An antibody Fv against a mycobacterial DUF222 domain-containing protein

An arginine projects from a helix of the target, a DUF222 domain-containing protein from Mycobacterium, and meets both acidic and aromatic side chains of the starting antibody Fv. Every effect described here comes from comparing computed interfaces in predicted structures, and nothing has been measured.

The target sequence, possibly a single domain of the protein, is: MEQLLKRVEKGSQVRGSDDDRVLEELKLHRDATPEGDLRSALAWLCNAQSRITSSPTTAHSREVLLAAYEVKRILATAGGTRR

The starting Fv is: VH: EVQLVESGGGLVQPGGSLRLSCAASGFTFNDYFIHWVRQAPGKGLEWVASINPEKGSTYYADSVKGRFTISADTSKNTAYLQMNSLRAEDTAVYYCARDQNFSLDYWGQGTLVTVSS VL: DIQMTQSPSSLSASVGDRVTITCRASQRVYEVDGVAWYQQKPGKAPKLLIYSDTNLQSGVPSRFSGSRSGTDFTLTISSLQPEDFATYYCQQDSPPTLFTFGQGTKVEIK

In silico complex, binder last:
Amino acid sequence: MEQLLKRVEKGSQVRGSDDDRVLEELKLHRDATPEGDLRSALAWLCNAQSRITSSPTTAHSREVLLAAYEVKRILATAGGTRR
Amino acid sequence: EVQLVESGGGLVQPGGSLRLSCAASGFTFNDYFIHWVRQAPGKGLEWVASINPEKGSTYYADSVKGRFTISADTSKNTAYLQMNSLRAEDTAVYYCARDQNFSLDYWGQGTLVTVSS
Amino acid sequence: DIQMTQSPSSLSASVGDRVTITCRASQRVYEVDGVAWYQQKPGKAPKLLIYSDTNLQSGVPSRFSGSRSGTDFTLTISSLQPEDFATYYCQQDSPPTLFTFGQGTKVEIK
Repeated sequence: MEQLLKRVEKGSQVRGSDDDRVLEELKLHRDATPEGDLRSALAWLCNAQSRITSSPTTAHSREVLLAAYEVKRILATAGGTRR
Repeated sequence: EVQLVESGGGLVQPGGSLRLSCAASGFTFNDYFIHWVRQAPGKGLEWVASINPEKGSTYYADSVKGRFTISADTSKNTAYLQMNSLRAEDTAVYYCARDQNFSLDYWGQGTLVTVSS
Repeated sequence: DIQMTQSPSSLSASVGDRVTITCRASQRVYEVDGVAWYQQKPGKAPKLLIYSDTNLQSGVPSRFSGSRSGTDFTLTISSLQPEDFATYYCQQDSPPTLFTFGQGTKVEIK
């Protein structure tokens, strides 16, 4: 997940050569995550990432970074004994 | 040419309301977040609120949550800031700005809001 | 919340001086995040100088430059000109909100 989030951030700021593959990996993580805050944040990130691949706008890029930060925030608060 | 023009500022009593407008031209409005940033007299810059016009998603500073509402009319290329329950500490010049590369590349001239009894 | 601490709060300098302003973020936000720098003159809106730490905005003189070292971000004016006397602000994304600005640095004529 950590390396995947780094690729998301890079793609949103440098026009993404990897965007479709990143999206498929994010969907796998979302689908494997139990219902809860982390799954909801991953769903948001998947939706935002899909919009970049179809139409790379500055607004779409900002939405991706906001969603990626929320995923990172949730992982950091859960990082003691769970992911 | 990219332009942002604020309007709607003025003098209002504490507890009052004002609606600010930010008329945009010269760019594809839906492609950019629009932000409101304020500056109290003699003070620094403070982010207030933001909108993604395409999705309608909105974001607020803690100091204005529940009192201010940002909105956009994409058919008019215009963002709005509805300010309710105004306080003396809301006195400021209010700027709207366009988000490019995660920074504010174009700003309006600002509109002054004075909250005073 | 991410805090941006700008230093100095004011400085006096002469035309031709090299001026350095520093902004420190309280923590790293994104792996590839960037700081923006703005110039503001009295009665005017801020003007973007630098975006993404080091990139010069179109129309901005090359005497302005930006750099980053960890959570320290620097704006440098290589040779101060009369039109550069102004207040300067740094800015960074501050999730879960959007922006945080530094408190500003006033550059005054000596």

Numbering is sequential along each chain and follows no antibody scheme. Antibody residues are marked heavy-chain or light-chain; unmarked residues are the target's. The arginine, Arg62, forms salt bridges with heavy-chain Asp99 and light-chain Asp93 and lies against heavy-chain Phe33, heavy-chain Phe102 and light-chain Phe99. Its helix runs through Thr58, Ala59, Glu63, Leu65, Leu66 and Tyr69, while another helix contributes Lys6, Glu9, Lys10 and Gln13. Each mutant is built from and compared with the reference, the best design so far.

The first mutant has asparagine in place of heavy-chain Phe33 (CDR-H1) and arginine in place of heavy-chain Asn52 (CDR-H2). It scores far below the reference and cannot be placed reliably on the target. The phenyl ring covered Ala59, Arg62 and Leu66, while the original asparagine only grazed Ala59 and Glu63. Either losing that cover or adding positive charge near Arg62 could be responsible.

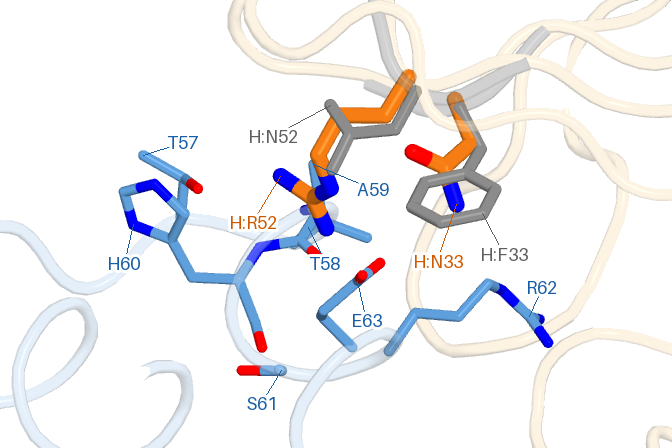
Heavy-chain Asn33 and Arg52 overlaid on the reference pose near Ala59, Arg62 and Glu63, with old side chains gray, new ones orange and target residues blue. The close-ups each come from a single predicted structure, whose polar contacts are dashed; only those that persist from model to model count as bonds in the text.

With histidine in place of heavy-chain Tyr32, the modelled interface improves. Tyrosine only brushed Thr58 and Ala59, whereas histidine settles against Thr58, suggesting that the smaller ring fits the start of the helix better. This mutant becomes the reference.

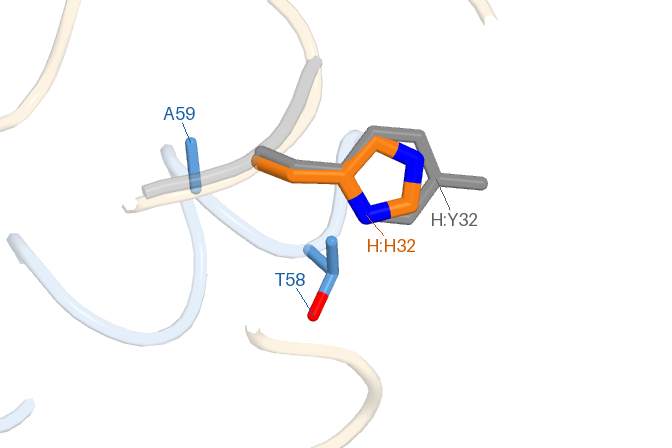
Histidine in place of heavy-chain Tyr32, beside Thr58 and Ala59.

Glycine in place of heavy-chain Ser57, with serine in place of both heavy-chain Tyr59 and light-chain Asp93, makes the modelled interface deteriorate sharply. Both CDR-H2 positions lose their hydrogen bonds to Glu63, the tyrosine's contact with Leu66 disappears, and the light-chain salt bridge to Arg62 dwindles to a marginal contact. These simultaneous losses cannot be weighed separately.

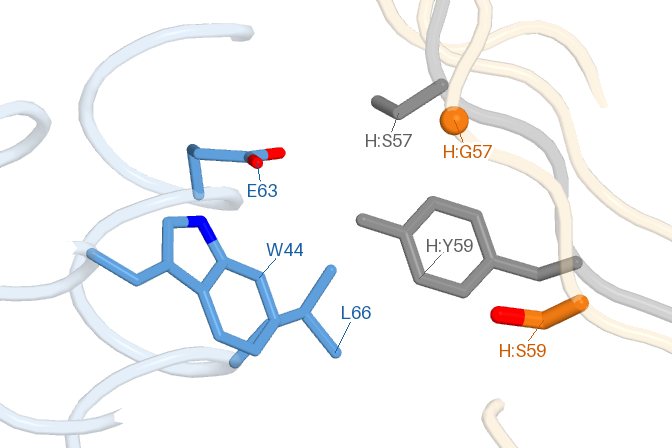
Heavy-chain Gly57 and Ser59, with Trp44, Glu63 and Leu66.

A mutant with tyrosine in place of heavy-chain Phe102 (CDR-H3) and isoleucine in place of light-chain Pro96 (CDR-L3) scores below the reference. The ring still meets Ser61, Arg62 and Leu65 but leaves Gln13, while isoleucine lies closer against Tyr69 than proline did. The added hydroxyl may fit poorly, or the light-chain loop may need proline's rigidity.

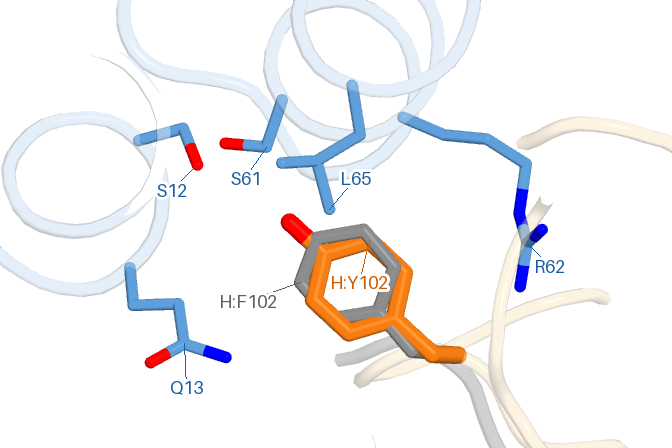
Tyrosine in place of heavy-chain Phe102, among Gln13, Ser61, Arg62 and Leu65.

When glutamate stands in place of both heavy-chain Asp99 and Phe102, and isoleucine in place of light-chain Leu98, the modelled interface improves. Heavy-chain Glu99 keeps the Arg62 salt bridge, and light-chain Ile98 keeps the Leu66 contact. Heavy-chain Glu102 gives up the ring's contacts with Ser61 and Arg62 but stays against Leu65 and gains a hydrogen bond to Gln13, while heavy-chain Gln100 now rests on Thr58. An acid plausibly suits this partly polar surface near an arginine, though no edit is isolated. All three are carried forward.

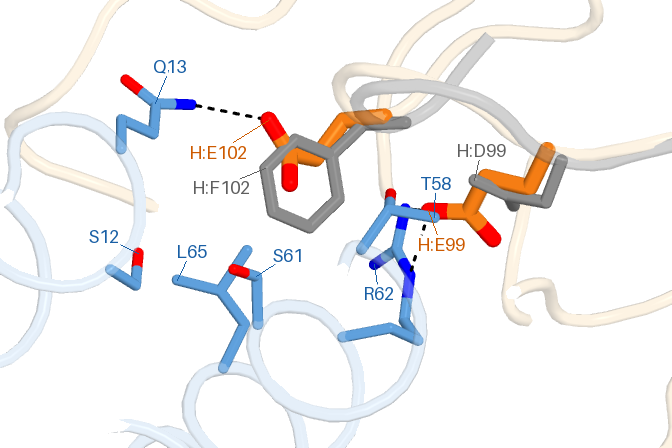
Heavy-chain Glu99 and Glu102, with Gln13, Thr58, Arg62 and Leu65.

Serine in place of both heavy-chain Asp31 and light-chain Asp93, with arginine in place of heavy-chain Tyr59, scores far below the reference and yields no dependable binding mode. The heavy-chain aspartate lay against Thr57 and made a backbone hydrogen bond with Ala59, the light-chain aspartate paired with Arg62, and the tyrosine engaged Glu63 and Leu66. Removing acids while adding a base probably suits the surroundings of Arg62 poorly.

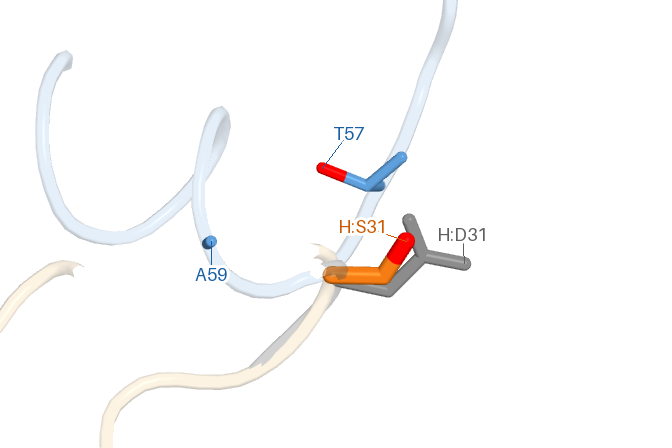
Serine in place of heavy-chain Asp31, overlaid on the reference pose beside Thr57 and Ala59.

The next mutant has glutamine in place of both heavy-chain His32 and light-chain Asp33 (CDR-L1), and its modelled interface deteriorates. The heavy-chain glutamine only skims Thr58, where histidine sat closely. The light-chain position trades a backbone hydrogen bond to Gln13 for contact with Leu65. Heavy-chain Gln100 also slips off Thr58, and light-chain Val29 leaves Tyr69 and Lys72, so both ends of the site appear loosened.

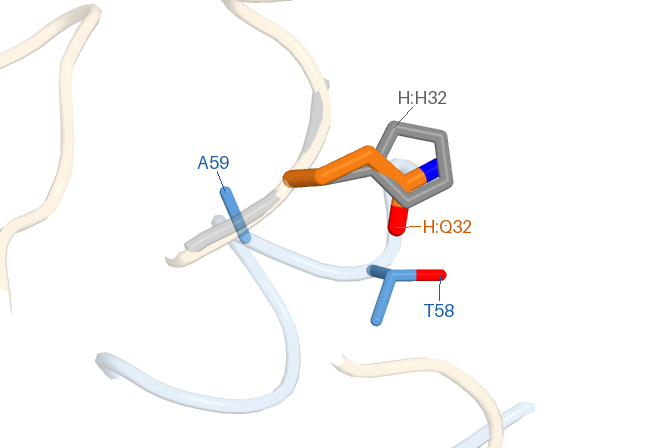
Glutamine in place of heavy-chain His32, beside Thr58 and Ala59.

With tyrosine in place of both heavy-chain His32 and Glu102, the mutant falls far below the reference. Heavy-chain Tyr32 still meets Thr58, but heavy-chain Gln100 no longer does. Heavy-chain Tyr102 exchanges the Gln13 hydrogen bond for bonds to Ser12 and spreads onto Ser61 and Arg62. That wider footprint does not explain the decline, although the lost negative charge might contribute.

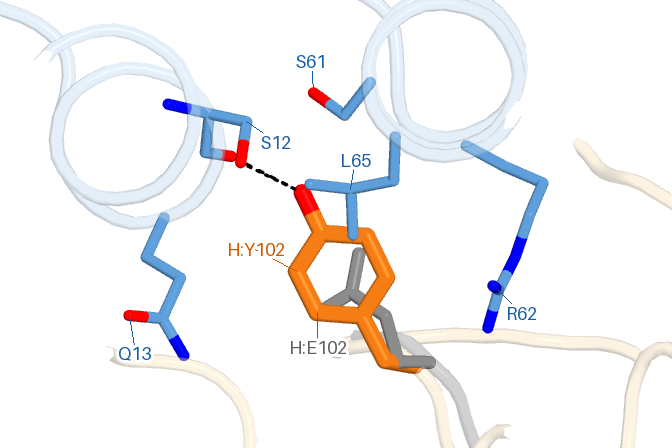
Tyrosine in place of heavy-chain Glu102, among Ser12, Gln13, Ser61, Arg62 and Leu65.

Aspartate in place of light-chain Glu31 scores about level with the reference and is not retained. Glutamate lay against Lys6 and made a backbone hydrogen bond to Glu9, whereas the shorter acid only skirts both. These peripheral contacts seem to contribute little.

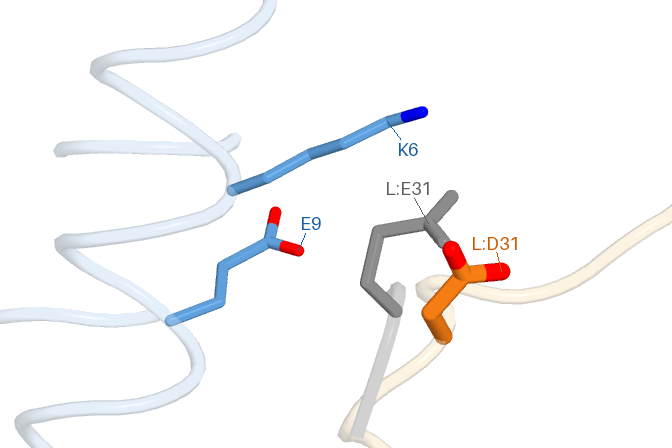
Aspartate in place of light-chain Glu31, near Lys6 and Glu9.

Combining aspartate in place of light-chain Glu31 with tyrosine in place of heavy-chain His32 makes the modelled interface deteriorate. The aspartate now sits near the like charge of Glu9, and although tyrosine meets Thr58, heavy-chain Gln100 again loses that contact. Since the aspartate alone was neutral, the tyrosine is the likelier cause, consistent with the earlier gain from histidine.

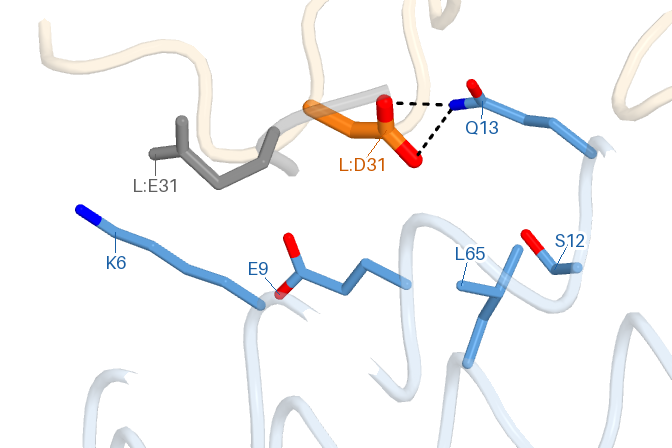
Aspartate in place of light-chain Glu31, with Lys6, Glu9, Gln13 and Leu65.

Valine in place of light-chain Pro95 scores below the reference. Both residues lie against Tyr69, but the backbone hydrogen bond to it disappears with valine. Proline's ring probably holds CDR-L3 in the shape that this bond requires.

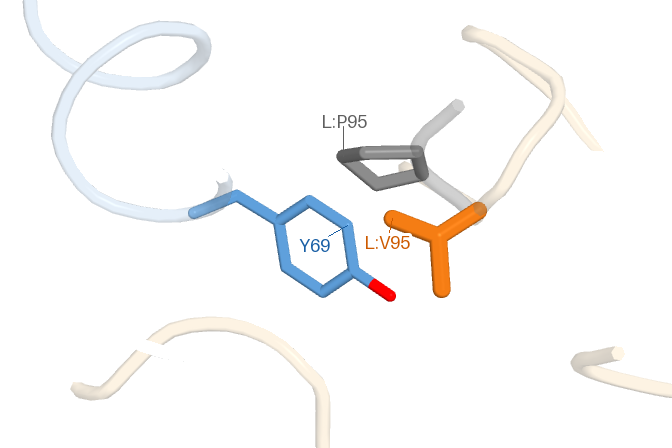
Valine in place of light-chain Pro95, beside Tyr69.

With histidine in place of heavy-chain Phe33, the modelled interface deteriorates severely, and no trustworthy arrangement of the complex emerges. Phenylalanine spanned Ala59, Arg62, Glu63 and Leu66. Because this edit stands alone, it suggests that a smaller, polar ring cannot supply the hydrophobic cover needed here.

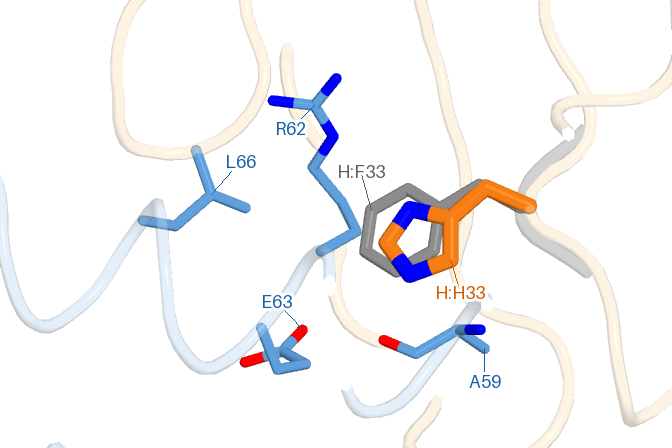
Histidine in place of heavy-chain Phe33, overlaid on the reference pose near Ala59, Arg62, Glu63 and Leu66.

Leucine in place of heavy-chain Lys55 (CDR-H2), together with aspartate in place of heavy-chain Asn101 (CDR-H3), scores above the reference. Lysine formed a salt bridge with Glu63 but also brought its charge close to Arg51; leucine rests against both without that repulsion. The aspartate makes a backbone hydrogen bond to Thr58, which asparagine only brushed, and heavy-chain Glu102 now contacts Arg62. Either edit may account for the gain, and both enter the new reference.

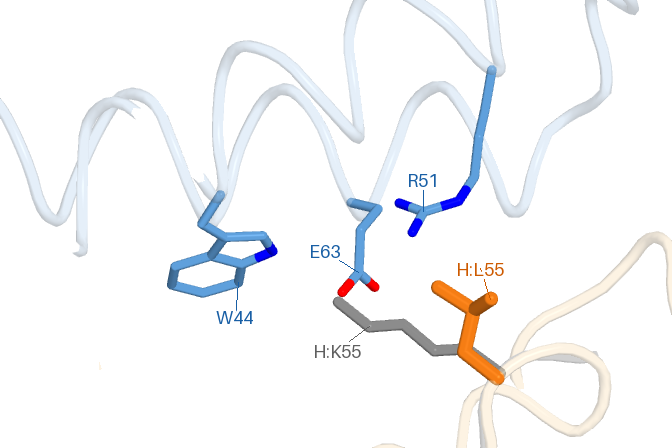
Leucine in place of heavy-chain Lys55, with Trp44, Arg51 and Glu63.

A mutant with serine in place of heavy-chain Phe33 scores far below the reference, and its position on the target becomes uncertain. So small and polar a side chain presumably leaves bare the patch of Ala59, Arg62 and Leu66 that the ring covered.

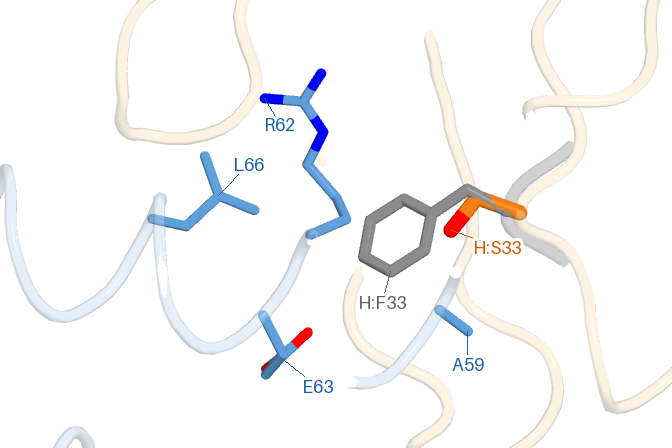
Serine in place of heavy-chain Phe33, overlaid on the reference pose near Ala59, Arg62 and Leu66.

Tryptophan in place of heavy-chain Phe33, serine in place of light-chain Gly34 and threonine in place of light-chain Asn55 leave the modelled interface essentially level. Tryptophan covers the same patch and adds a hydrogen bond to the Ala59 backbone, while neither light-chain position steadily touches the target before or after. Heavy-chain Glu102 leaves Arg62, and light-chain Tyr30 loses its Tyr69 contact and Leu65 hydrogen bond, perhaps offsetting any gain. A larger aromatic ring appears tolerated, but the reference stands.

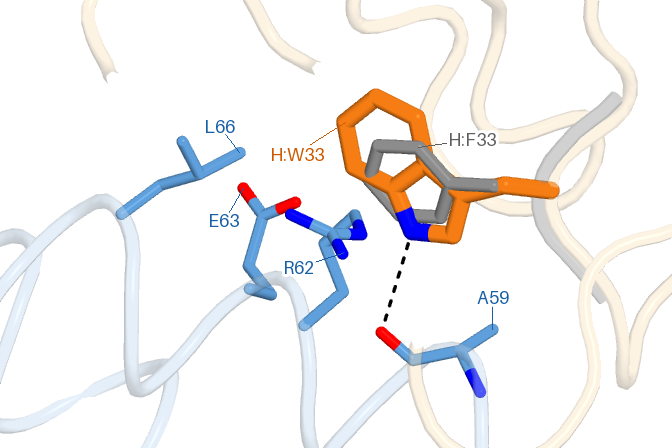
Tryptophan in place of heavy-chain Phe33, against Ala59, Arg62 and Leu66.

With glutamate in place of light-chain Tyr30, serine in place of light-chain Pro96 and leucine in place of light-chain Phe99, the modelled interface deteriorates greatly and the Fv has no convincing placement. Tyrosine lay across Glu9, Leu65 and Tyr69 and hydrogen-bonded to the Leu65 backbone, phenylalanine lay against Arg62, and proline grazed Tyr69. The lost rings, a new acid near Glu9 and a looser loop could each contribute.

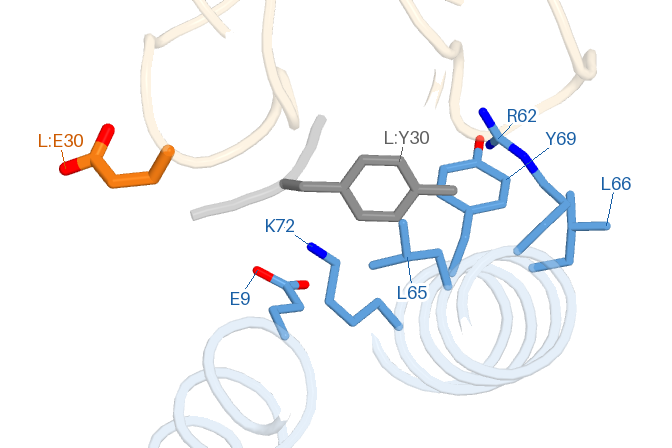
Glutamate in place of light-chain Tyr30, overlaid on the reference pose near Glu9, Leu65 and Tyr69.

The best design overall carries heavy-chain His32, Leu55, Glu99, Asp101 and Glu102, and light-chain Ile98. It scores far above the starting Fv, and its predicted interface is moderately confident.

Its sequence is: VH: EVQLVESGGGLVQPGGSLRLSCAASGFTFNDHFIHWVRQAPGKGLEWVASINPELGSTYYADSVKGRFTISADTSKNTAYLQMNSLRAEDTAVYYCAREQDESLDYWGQGTLVTVSS VL: DIQMTQSPSSLSASVGDRVTITCRASQRVYEVDGVAWYQQKPGKAPKLLIYSDTNLQSGVPSRFSGSRSGTDFTLTISSLQPEDFATYYCQQDSPPTIFTFGQGTKVEIK

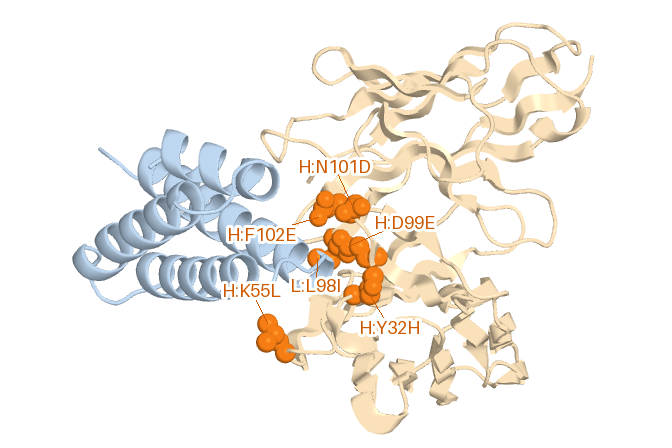
The whole final complex, with the target pale blue, the Fv pale orange and side chains that differ from the start as orange spheres.

The predictions favor a binder that surrounds Arg62 with acids and aromatic rings. The clearest preference is for a large hydrophobic ring, phenylalanine or tryptophan, at heavy-chain position 33, over Ala59, Arg62 and Leu66. Single edits also support histidine at heavy-chain 32 against Thr58 and proline at light-chain 95 against Tyr69. Evidence from combined edits favors acids at heavy-chain 99, 101 and 102 and light-chain 93, leucine at heavy-chain 55 beside Arg51, and keeping heavy-chain Tyr59 on Leu66, light-chain Tyr30 on Leu65 and Tyr69, and light-chain Phe99 on Arg62. The models argue against small or polar residues at heavy-chain 33 and, less directly, against tyrosine at heavy-chain 102, added positive charge in CDR-H2, and stripping away the partners of Arg62 and Glu63.